# Designing a minibinder against a DUF59 domain

The target is a DUF59 domain-containing protein from an Anaerolineae bacterium.

Target sequence: MSDKTLNTVTWEIHETHPELVDTMREELSKVVDPEIGMNVLQLGLIRQVSIEDDKTKVYMILTTPFCPYAPAMIEATKNAAQKAVTQPALVELGMEAWDFSMMEDPSALDWGMYS

Starting minibinder: SLSPEEIEAAYRLSRSIHALLRAAKDGRRLSRDEKAFFRRELRDIAGKVGEPFAPYIRLMREALARQ

Computed backbone of the complex, before any changes:
């Protein structure tokens, strides 16, 4: 399969803890928005990850203002980050509205152009 | 604080966006009746929610336009 340029979010840990980025991405990719069937990285919902001496902070947004699965997704995101770095994590919800340009691969959405 | 009517419209907005995104993710083209339903939903919701929801109204409109 040919490599594809993805619209990936650059986090603080890309600079401060580059050795942990792949593991963090692996664990966060397991957190799925069940209404859409895509994970939080594919949707571009994880806007920042930083690691401090005693905790990891994850800045997350949602695709809609009243997502019924938000509590479960937030808890799953926290647990994934904690597993990736083996230290306490917290998740902060952001106020930005999500849009399609935040997706890693906007072509993953098929608007019926091939049917 | 949001009125009960605005809260209900915001939930309808969220459900509509998710339905449109899920159809796109699955590669499913909406039927003519489904498109008409979502166009009516968009008009009704837009008349009931305030400025904080404007970006999500635009998102729903964009998603529906791509169908």
């Amino acid at each position: 399969m040919s490599d594809k340029t993805l619209n990936t979010v650059t986090w603080e840990i890309h600079e401060t803890h580059p050795e942990l980025v792949d593991t963090m991405r692996e664990e966060l990719s397991k957190v799925v928005d069940p209404e859409i069937g895509m994970n939080v990285l594919q949707l571009g919902l994880i806007r920042q990850v930083s690691i401090e001496d005693d905790k990891t902070k994850v800045y997350m947004i949602l695709t809609t203002p009243f997502c019924p699965y938000a509590p479960a997704m937030i808890e799953a995101t926290k647990n994934a980050a904690q597993k990736a770095v083996t230290q306490p994590a917290l998740v902060e919800l952001g106020m930005e509205a999500w849009d399609f340009s935040m997706m890693e691969d906007p072509s993953a959405l098929d608007w019926g152009m091939y049917s | 604080s949001l009125s009960p009517e605005e809260i209900e419209a915001a939930y309808r907005l969220s459900r509509s966006i998710h339905a449109l995104l899920r159809a796109a993710k699955d590669g499913r083209r909406l039927s003519r009746d489904e498109k008409a339903f979502f166009r009516r939903e968009l008009r009704d919701i837009a008349g009931k929610v305030g400025e904080p929801f404007a970006p999500y109204i635009r998102l729903m409109r964009e998603a529906l336009a791509r169908q």

Nothing here is measured: all structures and effects on binding are model predictions.

## 1. Ala24→His

Ala24→His, in the binder's first helix, is computed to be unfavorable. Alanine rests against target Leu109 and Trp111 and shares a backbone hydrogen bond with Asp110. Histidine keeps only the Leu109 contact, which suggests that its ring is too bulky for a close approach to this loop. The starting design remains the template, the best design so far.

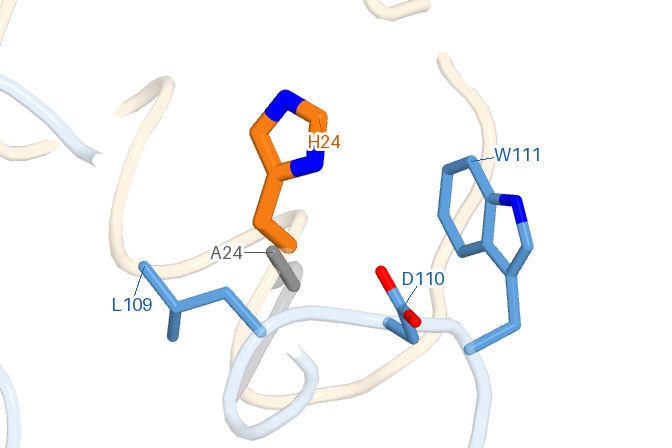
Ala24→His beside target Leu109, Asp110 and Trp111, with the old side chain gray, the new one orange and target residues blue. Each close-up shows one of several predicted models, with close polar atoms joined by dashes; the text follows the consensus of the predictions, so the two can differ.

## 2. Ala24→Gly

With Ala24→Gly, predicted binding is improved. Glycine gives up the packing against target Leu109 and Trp111 but retains the backbone bond to Asp110, while binder Leu20 gains a backbone hydrogen bond to Trp111. Removing the methyl group may let the target loop settle closer to the helix. This candidate becomes the template.

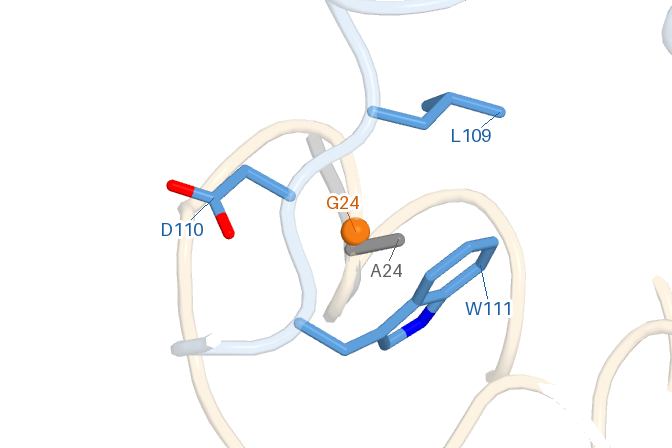
Ala24→Gly with target Leu109, Asp110 and Trp111.

## 3. Ala10→Leu + Tyr56→Trp

Ala10→Leu + Tyr56→Trp scores above the template. In helix 1, leucine offers target Phe66 a larger nonpolar surface than alanine does. In helix 3, tryptophan keeps tyrosine's contacts with target Thr64, Pro65 and Ala97 and also reaches Glu96. Either could improve the packing, so the credit cannot be divided. Both are carried forward.

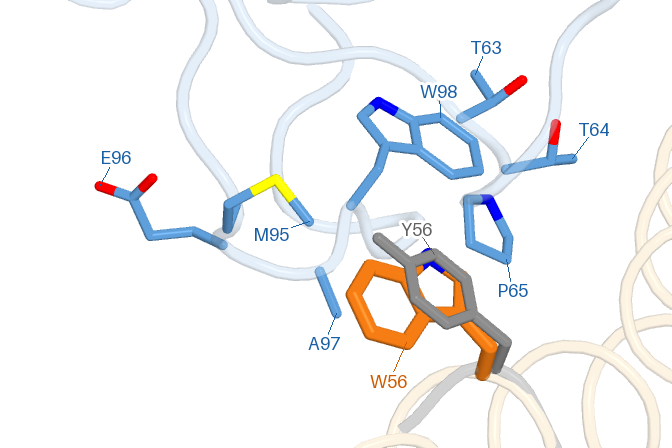
Tyr56→Trp among target Thr63 to Pro65 and Met95 to Trp98.

## 4. Gln67→Tyr

Gln67→Tyr, at the binder's C-terminus, is predicted to be deleterious. Both residues lie against target Trp111, but only glutamine forms a hydrogen bond with it. The rigid ring may fit less easily here than a flexible chain. The template keeps Gln67.

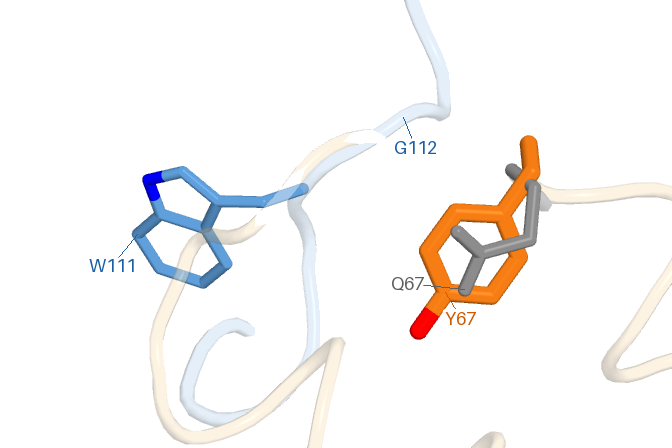
Gln67→Tyr near target Trp111 and Gly112.

## 5. Leu10→Arg

The Leu10→Arg candidate is expected to be a far weaker binder and is discarded. The model cannot place it reliably on the target, so its contacts are unknown. Leucine covers target Phe66, and a long, charged side chain probably disrupts that nonpolar fit.

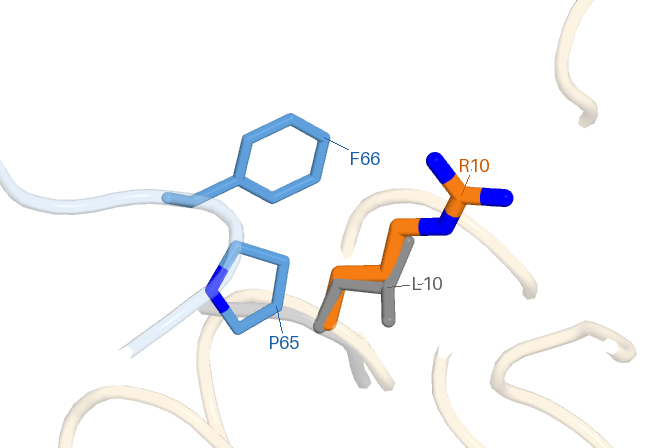
Leu10→Arg, laid onto the earlier design's pose, beside target Pro65 and Phe66.

## 6. His18→Lys + Gly24→Ala

His18→Lys + Gly24→Ala leaves predicted binding essentially unchanged. In helix 1, lysine trades histidine's hydrogen bond to target Thr63 and its contact with Cys67 for salt bridges to the acidic Asp33 and Glu35. Alanine again touches target Leu109 and Trp111. The mutations could each be neutral or could cancel out, and neither is kept.

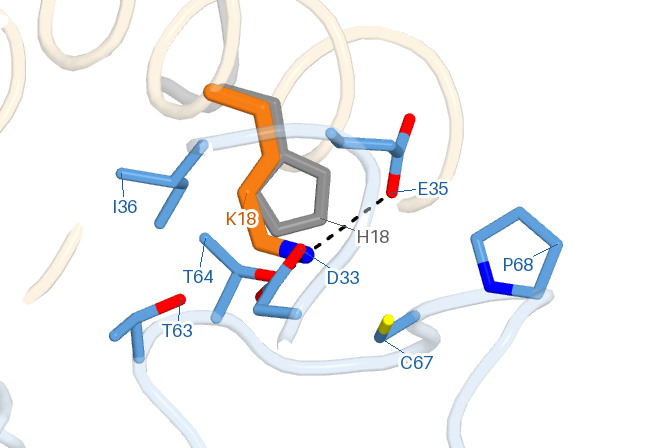
His18→Lys amid target Asp33, Glu35, Ile36, Thr63, Thr64 and Cys67.

## 7. Gly24→Ala

On its own, Gly24→Ala scores below the template, which keeps glycine. Alanine recovers the packing on target Leu109 and Trp111 and retains the bond to Asp110, so added contact is not necessarily helpful. The comparison also suggests that Lys18 offsets alanine's cost in candidate 6, perhaps through its salt bridges.

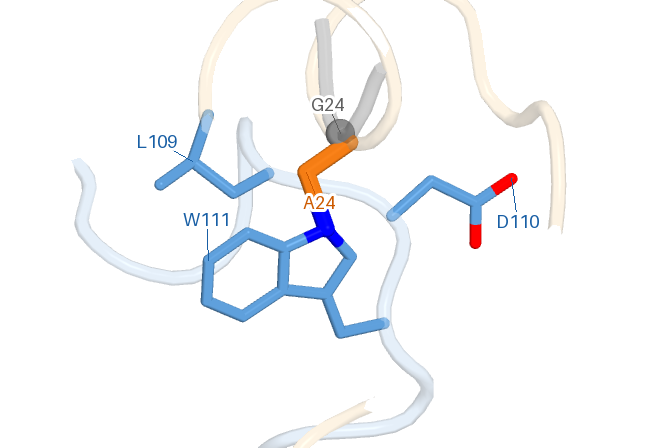
Gly24→Ala next to target Leu109, Asp110 and Trp111.

## 8. Gln67→Met

Gln67→Met is predicted to be neutral and is not adopted. Like tyrosine, methionine touches target Trp111 without the hydrogen bond. Losing that bond therefore cannot by itself explain tyrosine's result, and a slender, flexible shape may matter more.

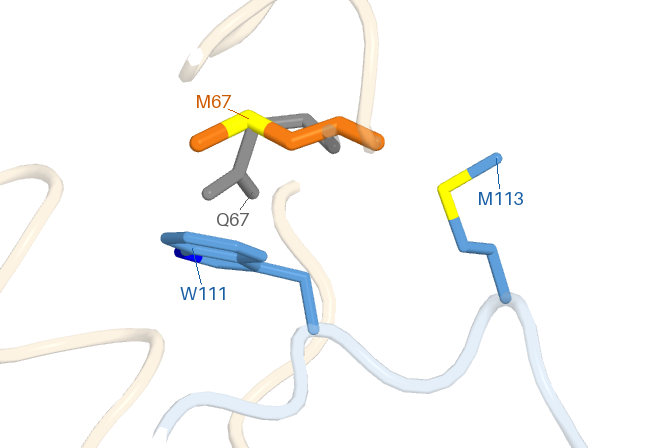
Gln67→Met with target Trp111 and Met113.

## 9. Ile7→Val

Predicted binding is about the same after Ile7→Val, early in helix 1. Isoleucine only grazes target Phe66, whereas valine settles against it. Both are branched and nonpolar, and this marginal contact seems to matter little. Ile7 stays.

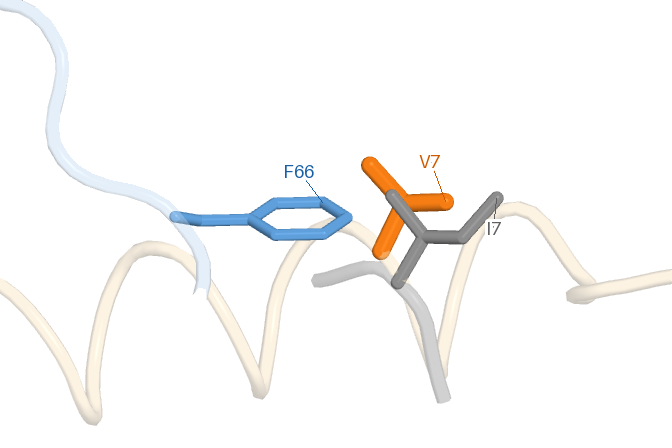
Ile7→Val beside target Phe66.

## 10. Lys25→Phe + Arg28→Phe

Lys25→Phe + Arg28→Phe scores level with the template. At the end of helix 1, lysine touches target Ile36 and Met38, and phenylalanine extends this to Met103, Ala108, Leu109 and Trp111. In the following binder loop, Phe28 loses arginine's backbone hydrogen bond to Trp111 and finds no lasting partner. A gain at one site may mask a loss at the other. Both mutations are dropped.

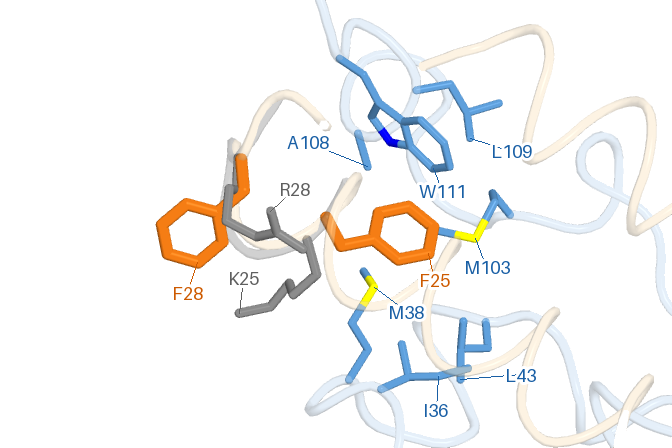
Lys25→Phe + Arg28→Phe with target Ile36, Met38, Met103, Ala108, Leu109 and Trp111.

## 11. Arg66→Val

Arg66→Val, late in helix 3, reduces predicted binding. Arginine's long side chain spans target Phe100 and Trp111, whereas valine reaches only Trp111. Binder Glu62 also loses touch with Phe100. Covering both aromatic rings appears to require length, and the template retains Arg66.

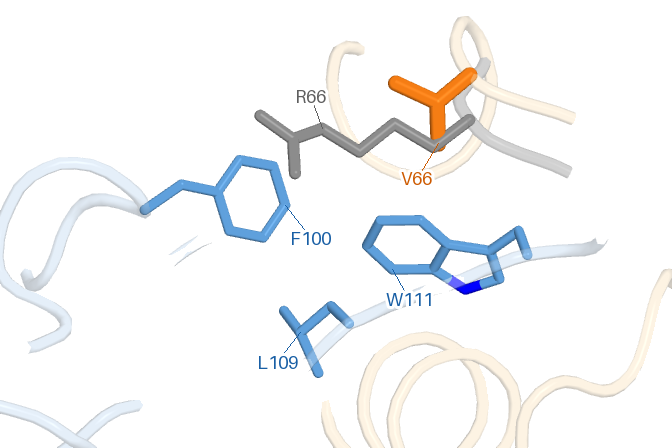
Arg66→Val near target Phe100, Leu109 and Trp111.

## 12. Arg22→Trp

Arg22→Trp, in helix 1, is computed to be strongly unfavorable and is rejected. Tryptophan keeps arginine's contact with target Ile36 and adds Glu35, while binder His18 loses target Cys67 and binder Leu21 loses target Thr63. These shifts hardly explain so large a drop. Possibly the bulky ring crowds the helix, or this acidic loop prefers a positive neighbor.

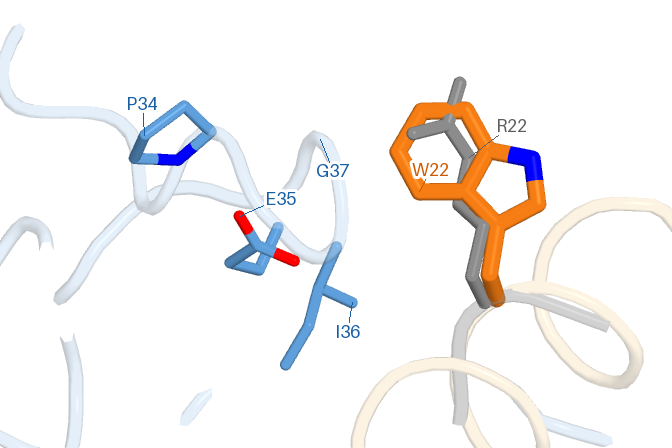
Arg22→Trp along target Pro34, Glu35, Ile36 and Gly37.

## 13. Ser14→His

Ser14→His, midway along helix 1, is predicted to be beneficial. Serine hydrogen-bonds to target Thr64 and the Phe66 backbone. Histidine gives up the latter bond but keeps the former, adds one to Glu35 and extends the packing to Cys67 and Pro68. Binder His18 also gains a hydrogen bond to Glu35, while withdrawing from Thr64 and Cys67. The polar ring seems well suited to bridging these target loops, and it joins the template.

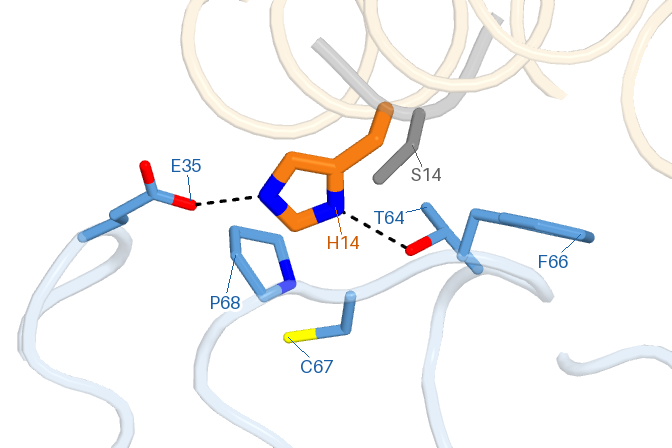
Ser14→His among target Glu35, Thr64, Phe66, Cys67 and Pro68.

## 14. Glu8→Asp + His14→Ser

With Glu8→Asp + His14→Ser, predicted binding is reduced. Neither acid at helix 1 position 8 makes a persistent target contact. Serine loses histidine's reach to target Glu35, Cys67 and Pro68, and binder His18 and Arg22 lose their hydrogen bonds to Glu35. Given candidate 13, position 14 is the likely cause. The template stands.

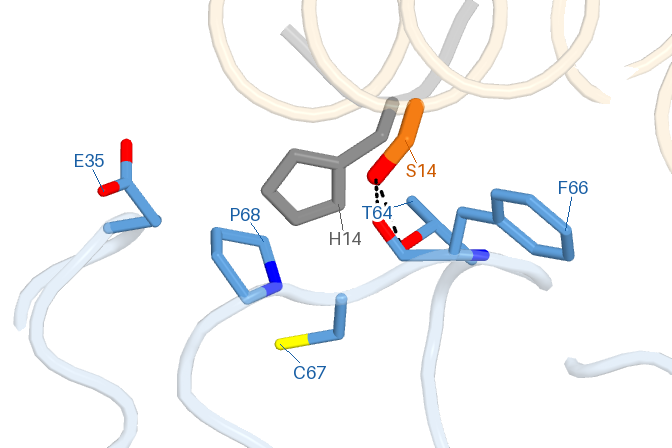
His14→Ser with target Glu35, Thr64, Phe66, Cys67 and Pro68.

## 15. Arg29→Phe

Arg29→Phe, in the loop after helix 1, is computed to make no appreciable difference. Arginine only brushes target Trp111 and Gly112, while phenylalanine lies against Trp111. Binder Arg66 gains a salt bridge to target Asp110, but binder Gly24 loses its backbone bond to that residue. These changes may balance, and Arg29 is retained.

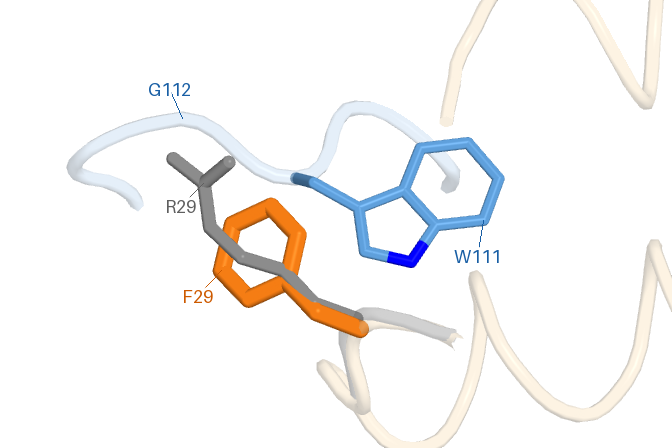
Arg29→Phe beside target Trp111 and Gly112.

## 16. Leu10→Ala + His14→Ser

Leu10→Ala + His14→Ser is expected to give a weaker binder, so neither reversion is kept. Alanine still touches target Phe66, with less surface, and serine again leaves target Glu35 without its hydrogen bonds from binder positions 14 and 18. Since losing His14 could account for the decline, leucine's own contribution remains uncertain.

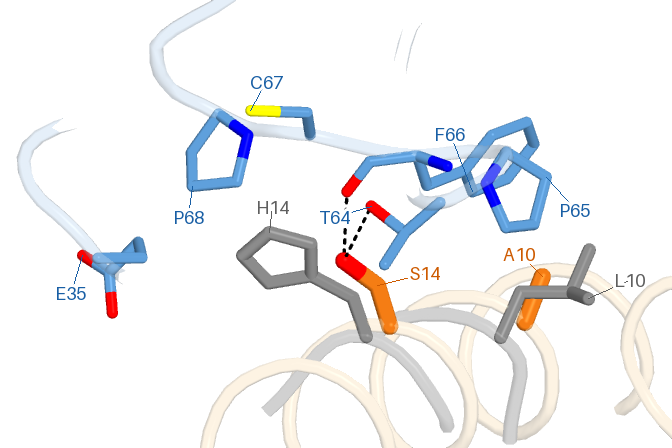
Leu10→Ala + His14→Ser with target Glu35 and Thr64 to Pro68.

## 17. Trp56→Phe

Trp56→Phe scores below the template. Both rings cover target Pro65 and Ala97, and phenylalanine also packs against Thr63 and Thr64. However, it lacks the indole NH and loses the hydrogen bond to the Thr63 backbone. That bond, or tryptophan's broader face, plausibly explains the preference. Trp56 remains.

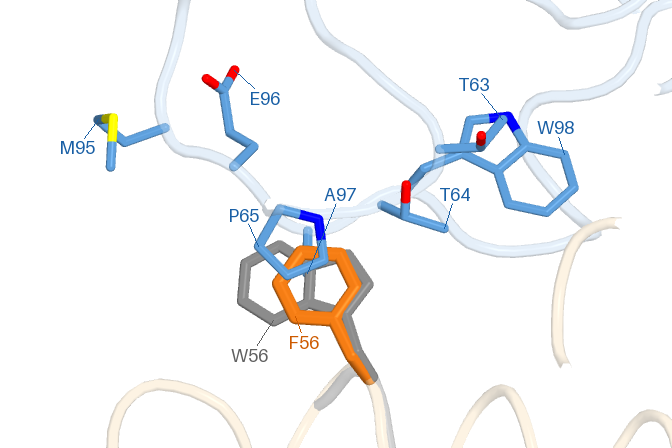
Trp56→Phe between target Thr63 to Pro65 and Met95 to Trp98.

## 18. Gly27→Gln

Predicted binding is effectively unchanged by Gly27→Gln, in the loop after helix 1. Glycine scarcely meets target Asp110. Glutamine reaches Trp111, but binder Gly24 loses its backbone bond to Asp110, an apparently even exchange. The mutation is not carried forward.

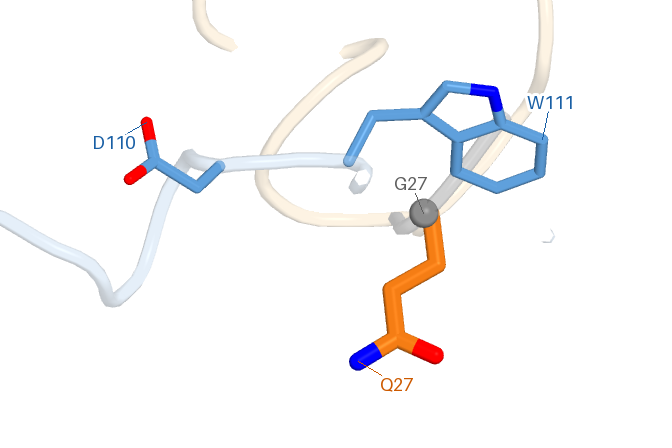
Gly27→Gln near target Asp110 and Trp111.

## What the predictions favor

The best design carries Ala10→Leu + Ser14→His + Ala24→Gly + Tyr56→Trp. It scores far above the starting design, and its interface is modelled with confidence.

Final sequence: SLSPEEIEALYRLHRSIHALLRAGKDGRRLSRDEKAFFRRELRDIAGKVGEPFAPWIRLMREALARQ

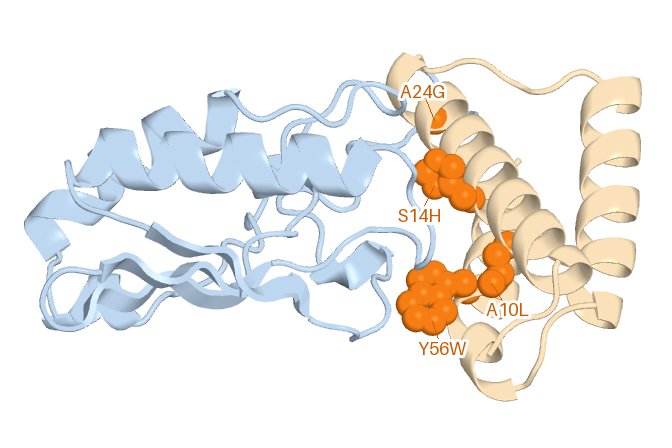
The final complex, with the target pale blue, the binder pale orange and side chains that differ from the start as orange spheres.

Binder helices 1 and 3 carry the interface, mostly against target loops. Along helix 1, the predictions favor a nonpolar residue at position 10 against target Phe66, histidine at 14 linking target Glu35 and Thr64, and glycine at 24 beside target Leu109 to Trp111. Position 18 suits a polar partner for Glu35, either histidine or possibly lysine, and position 22 prefers arginine to tryptophan.

Along helix 3, they favor tryptophan at 56, covering target Pro65 and bonding to the Thr63 backbone, and a long side chain at 66 across target Phe100 and Trp111. Flexible glutamine or methionine suits position 67. Binder Leu21 and Leu59 form nonpolar contacts with target Trp98 and Phe100, although neither is varied here.

The predictions argue most strongly against arginine at binder position 10 and tryptophan at 22. They also disfavor alanine or histidine at 24, phenylalanine at 56, valine at 66 and tyrosine at 67. Extra packing on target Trp111 from binder positions 25 to 29 brings no net computed gain in these candidates, so shape and hydrogen-bond placement appear to matter more than added contact alone.